Biochemist: How does the starting design, a 72-residue minibinder, sit on its target, the bacterial arsenical resistance operon repressor ArsD?

Target: MKIEIYDPAMCCSTGVCGPSVDPELVRMQEVLRQIEKQAAKVKVDRFGLSSAPQAFVANSVVADLLKNEGPECLPLVFIDREMVAKGKYPSNEQLQAIMKRERIDVAFGKKNKAGSCCCGTDCC

Starting design: SPLREKYIIVDGINFRAMLIRAENGEYYLVAIFRDKKTGKIYAWLFALDSDNFSDKIIEKYARRLLRFARRQ

The predicted pose of the binder on its target:
């Protein structure tokens, strides 16, 4: 299984930069971390428009949406080349349903972790 | 990798601009800037008719991106 995420431009991959925190980016980082940790068959690729613009033009669906709708169409999330989310990240429930359908045993029971950080050591 | 990349100042804002060619031969411009007050990064992908990557073309699309960002 391959999960491909086309992120809006951001200052770091966690989405936690400066004084404000985007809770959806934090949720997505944690759920994707749990999936990768628990399921070796699942590969996650995240592309930022700043760091990996070529990935956006290589996917014609992504390029067309950006061209026609602008940056508000991001994020875009694909699982096995099927778009599962546009303009927002998929819910934990949607991801769990897809994993179950594909017979991938994962649990999102993991909550908070002491010492988790955004872009450095103990900046949280 | 982009075919070309440069930084250009438009209305006192430093924009990163990238020229990208898709496998189908189409050209794109990516414009990026950071809002220093909020730390938020704005970026947009623009289809180009050619590989023209002049300062004039970059300024045109940088201003479009800046107008979008100011409405947020």
């Amino acid at each position: 299984m391959k999960i491909e995420i086309y992120d809006p431009a951001m200052c770091c991959s966690t989405g936690v930069c400066g004084p404000s925190v985007d809770p959806e980016l934090v949720r997505m980082q944690e759920v994707l971390r749990q999936i990768e940790k628990q399921a070796a068959k699942v590969k996650v690729d995240r592309f930022g428009l700043s760091s990996a613009p070529q990935a956006f033009v290589a996917n014609s669906v992504v390029a067309d949406l950006l061209k026609n709708e602008g940056p508000e169409c991001l994020p875009l999330v694909f699982i096995d080349r099927e778009m599962v989310a546009k303009g927002k990240y998929p819910s934990n429930e949607q991801l769990q349903a897809i994993m179950k359908r594909e017979r991938i045993d994962v649990a999102f029971g993991k909550k908070n972790k002491a010492g988790s950080c955004c872009c450095g050591t103990d900046c949280c | 990798s982009p075919l070309r990349e440069k930084y250009i100042i438009v209305d006192g804002i430093n924009f990163r601009a990238m020229l990208i060619r898709a496998e189908n031969g189409e050209y794109y411009l990516v414009a990026i800037f950071r809002d220093k007050k909020t730390g938020k990064i704005y970026a947009w992908l623009f289809a180009l008719d050619s590989d023209n990557f002049s300062d004039k073309i970059i300024e045109k699309y940088a201003r479009r991106l800046l107008r979008f960002a100011r409405r947020q």

Structural biologist: It lays three strands against ArsD. Binder M18, I20, A22 and Y28 cover target P53, V57 and A63, while binder L45 meets target V57, A63 and L66. From a helix, binder F68 reaches target P71 and E72. All structures and outcomes here are computed, with no experimental confirmation.

Biochemist: What does the first round's substitution, W44N, do?

Structural biologist: Binder W44, on strand 4, rests against target G70 and P71. Predicted affinity rises, making this the running best. Asparagine touches the same residues, while binder A47 loses target K67. The contacts don't explain the gain, though a small polar group may suit this spot.

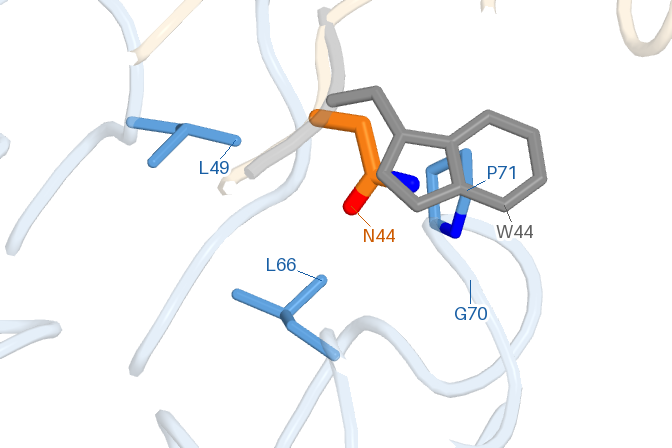
W44N beside target L49, L66, G70 and P71, with the old side chain gray, the new one orange and target residues blue. Here and below, any dashes link polar atoms that lie close in one sampled model; the discussion ignores those that don't recur across predictions.

Biochemist: And R16K, on strand 2?

Structural biologist: Binder R16 hydrogen-bonds to the backbone of target S50. Predicted affinity is about the same, so arginine stays. Lysine makes no steady contact, and binder I20 loses target Q54, suggesting that neither interaction contributes much.

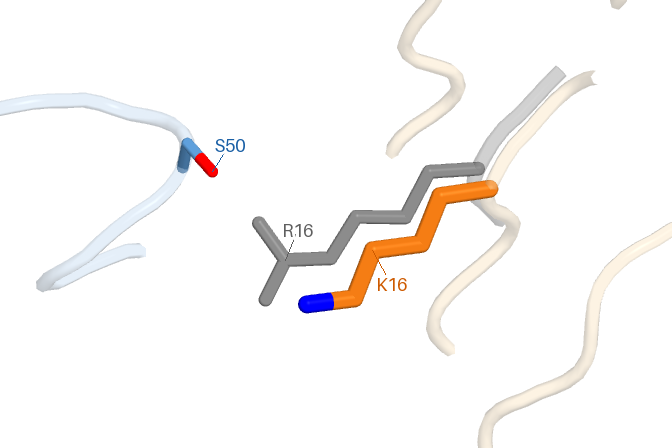
R16K beside target S50.

Biochemist: What about F68W, in the helix?

Structural biologist: Binder F68 lies against target P71 and E72. Predicted binding hardly changes, and the running best stands. Tryptophan keeps those partners and binder A47 regains target K67, but the larger ring apparently adds little in this design.

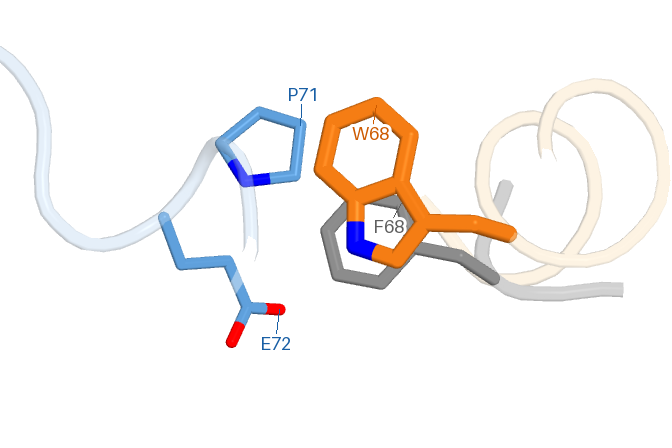
F68W with target P71 and E72.

Biochemist: What happens with Y28F?

Structural biologist: Binder Y28, on strand 3, touches target V57. Predicted affinity holds level, so tyrosine remains. Phenylalanine still meets that valine, although binder R21 loses its backbone hydrogen bond to target Q54. The hydroxyl seems dispensable.

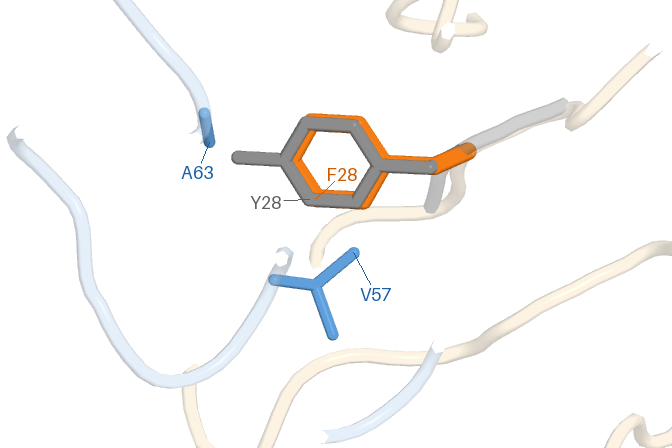
Y28F near target V57 and A63.

Biochemist: How does F68V compare?

Structural biologist: It replaces the binder ring lying on target P71 and E72. Predicted affinity is essentially unchanged, and valine is not adopted. It reaches only the proline, so phenylalanine's contact with the glutamate is probably worth little.

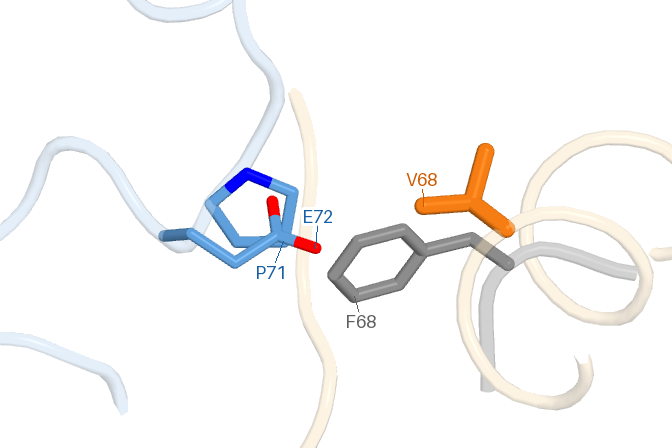
F68V with target P71 and E72.

Biochemist: What does I32N do?

Structural biologist: Binder I32, on strand 3, leans on S50 in a target loop. The variant is predicted to bind more weakly and is dropped. Asparagine only grazes the serine, binder V30 trades target L49 for P53, and binder L45 loses target A63. Isoleucine's nonpolar bulk may help seat the sheet.

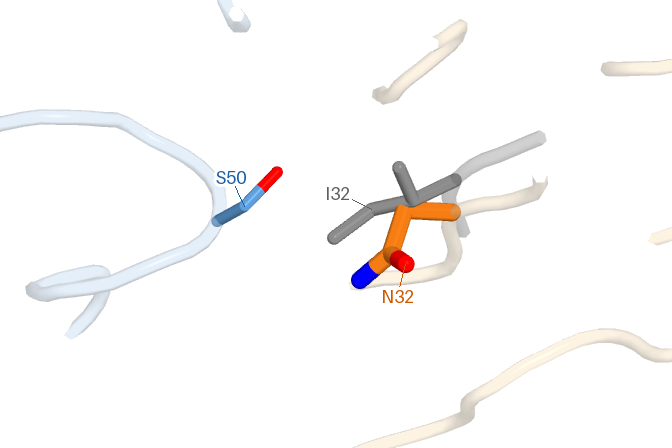
I32N beside target S50.

Biochemist: And A43V, on strand 4?

Structural biologist: Binder A43 sits against target L49. Predicted affinity falls sharply, so alanine stays. The variant cannot be placed reliably on the target. A plausible reason is that the space fits a methyl group but not a branched side chain.

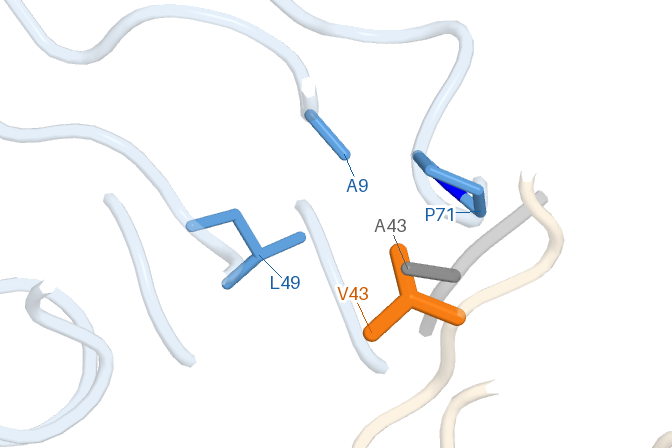
A43V among target A9, L49 and P71.

Biochemist: What comes of N44F?

Structural biologist: Binder N44 contacts target G70 and P71. With phenylalanine the design is predicted to bind more weakly, so asparagine is kept. The ring touches the same pair, binder A47 gains target K67, and the backbone hydrogen bond to target Q54 passes from binder R21 to S1. As with tryptophan, a large hydrophobic group may be poorly suited here.

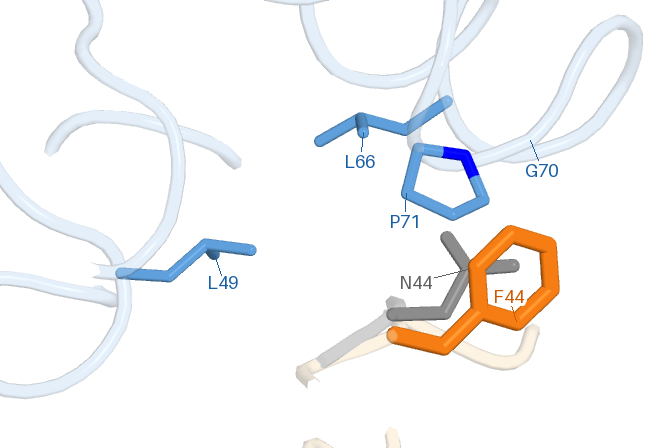
N44F near target L49, L66, G70 and P71.

Biochemist: How about L45Q, next door?

Structural biologist: Binder L45 nestles among target V57, A63 and L66. Predicted affinity falls steeply, and leucine is retained. No dependable bound arrangement emerges. Burying an amide in this nonpolar patch would probably cost it hydrogen bonds to water without replacing them.

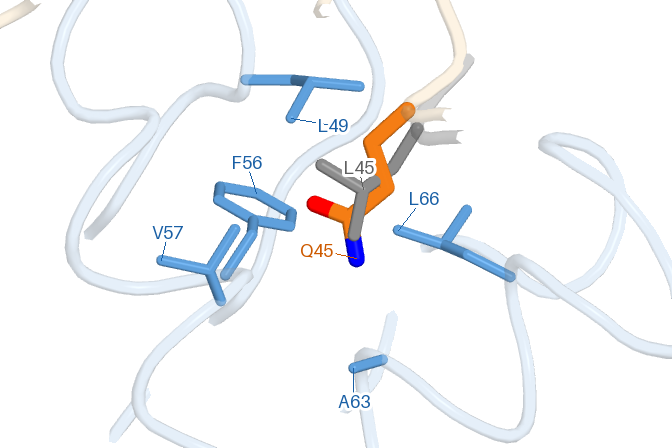
L45Q among target L49, F56, V57, A63 and L66.

Biochemist: What does the round with N44I show?

Structural biologist: This replaces the binder asparagine beside target G70 and P71. Predicted affinity falls, leaving the running best in place. The modelled complex is too uncertain to read contacts from, but isoleucine joins both aromatics in trailing asparagine, which suggests a preference for polarity.

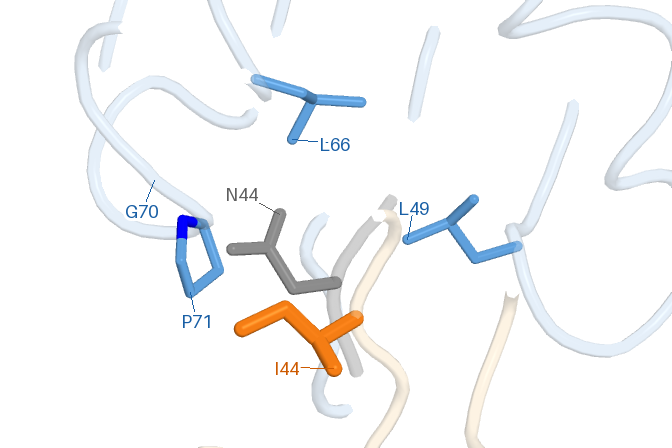
N44I near target L49, L66, G70 and P71.

Biochemist: And L45K?

Structural biologist: Lysine takes the place of the binder leucine against target V57, A63 and L66. It is predicted to bind far more weakly and is set aside. There is no trustworthy placement, but a charge would likely be costly to bury among those side chains.

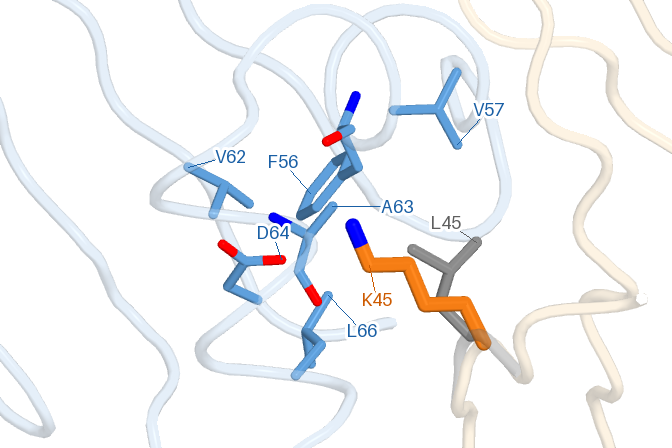
L45K laid onto the earlier design's pose, with target F56, V57, V62, A63, D64 and L66.

Biochemist: What about Y42F?

Structural biologist: Binder Y42, on strand 4, has no consistent target contact. Predicted affinity stays about level, and tyrosine remains. Phenylalanine also lacks a steady partner, which probably explains the indifference, although binder S1 replaces R21 in the backbone hydrogen bond to target Q54.

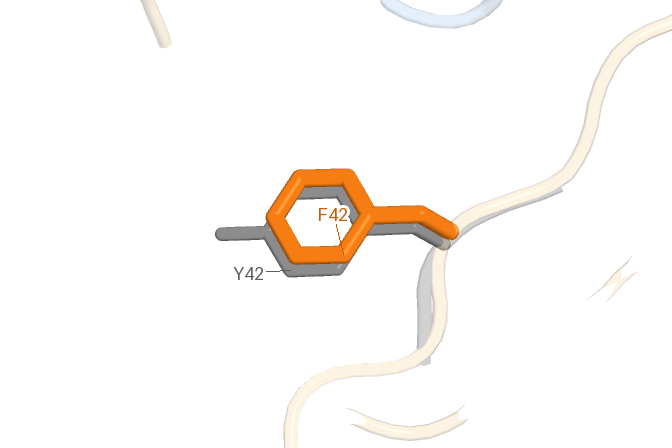
Y42F, with no target residue close enough to draw.

Biochemist: How does I20F fare?

Structural biologist: Binder I20, on strand 2, lies against P53, Q54 and V57 of a target helix. The variant is predicted to bind far more tightly and becomes the running best. Phenylalanine keeps those partners, and its broad ring plausibly covers them more fully.

The surroundings adjust too. Binder Y28 gains target A63 and binder V30 gains target P53, while binder A22 leaves target V57. The gain comes despite binder R16 and R21 losing their hydrogen bonds to the target, and binder E26 approaching the like-charged target D64.

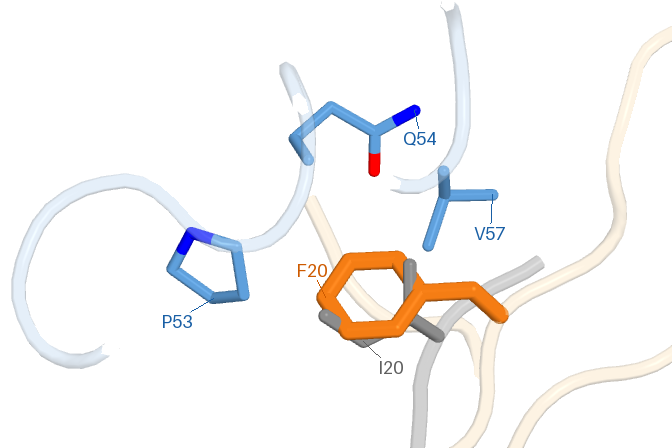
I20F against target P53, Q54 and V57.

Biochemist: What does L45V do in that design?

Structural biologist: Binder L45 now touches target F56, V57 and L66. Predicted affinity falls a long way, so leucine stays. Valine retains only target L66. Though hydrophobic, it seems too short to span the patch.

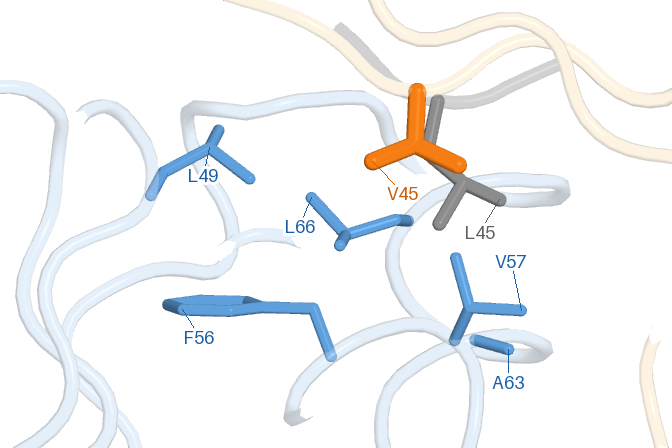
L45V among target L49, F56, V57, A63 and L66.

Biochemist: And F68W on this running best?

Structural biologist: Binder F68 still rests on target P71 and E72. Predicted affinity rises, and the substitution is carried forward. Tryptophan keeps both contacts and adds a hydrogen bond to target E72, presumably through its ring NH. That bond is absent in the earlier F68W round, so binder F20 may seat the design in a way that permits it.

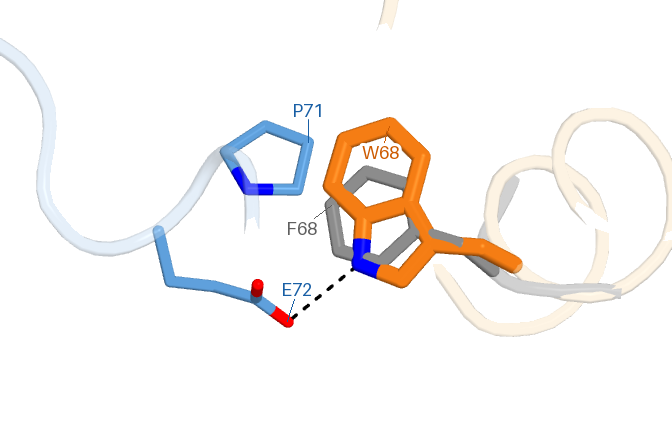
F68W beside target P71 and E72.

Biochemist: What happens with L45W?

Structural biologist: Binder L45 fills the space by target F56, V57 and L66. The tryptophan variant is predicted to bind much more weakly and is not kept. Its position on the target is uncertain, but the double ring is probably too large for the site.

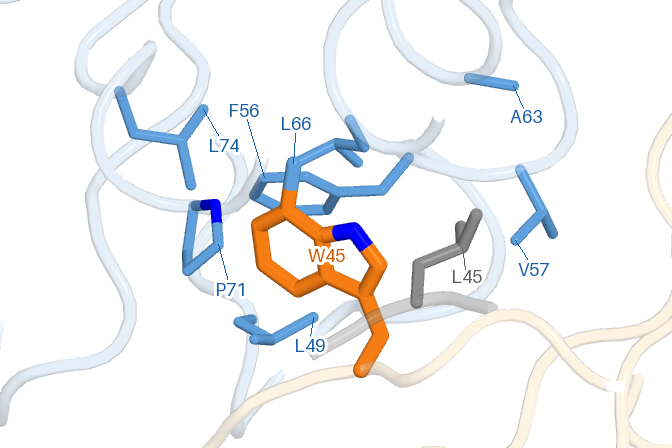
L45W among target L49, F56, V57, A63, L66, P71 and L74.

Biochemist: Which design is best overall?

Structural biologist: The one carrying W44N, I20F and F68W. It is predicted to bind far more tightly than the start, with a confidently modelled interface.

Its sequence: SPLREKYIIVDGINFRAMLFRAENGEYYLVAIFRDKKTGKIYANLFALDSDNFSDKIIEKYARRLLRWARRQ

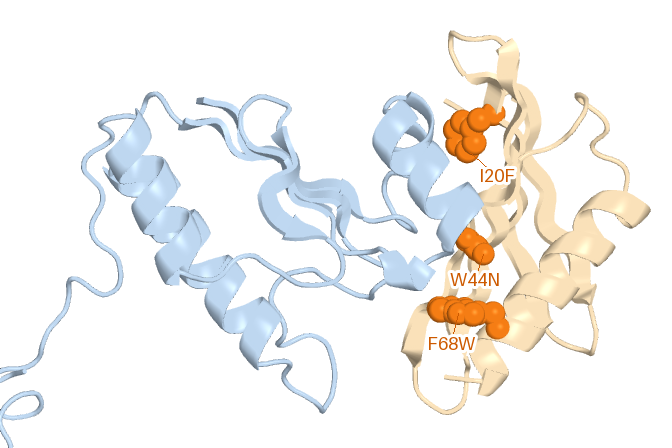
The whole final complex, with the target pale blue, the binder pale orange and the side chains that differ from the start as orange spheres.

Biochemist: So what does this target want from a binder?

Structural biologist: The predictions favor closely fitted nonpolar side chains on the binder's sheet: phenylalanine at 20 over target P53, Q54 and V57, leucine at 45 against target F56, V57 and L66, alanine at 43 by target L49, and isoleucine at 32 by target S50. Around target P71, they favor a small polar asparagine at binder 44 and, with binder F20 present, a tryptophan at 68 that can hydrogen-bond to target E72.

Conservative changes at binder 16, 28 and 42 make little predicted difference. The choices to avoid in the binder are a polar, charged, shorter or much bulkier residue at 45, extra bulk at 43, a polar replacement at 32, and large hydrophobic groups at 44.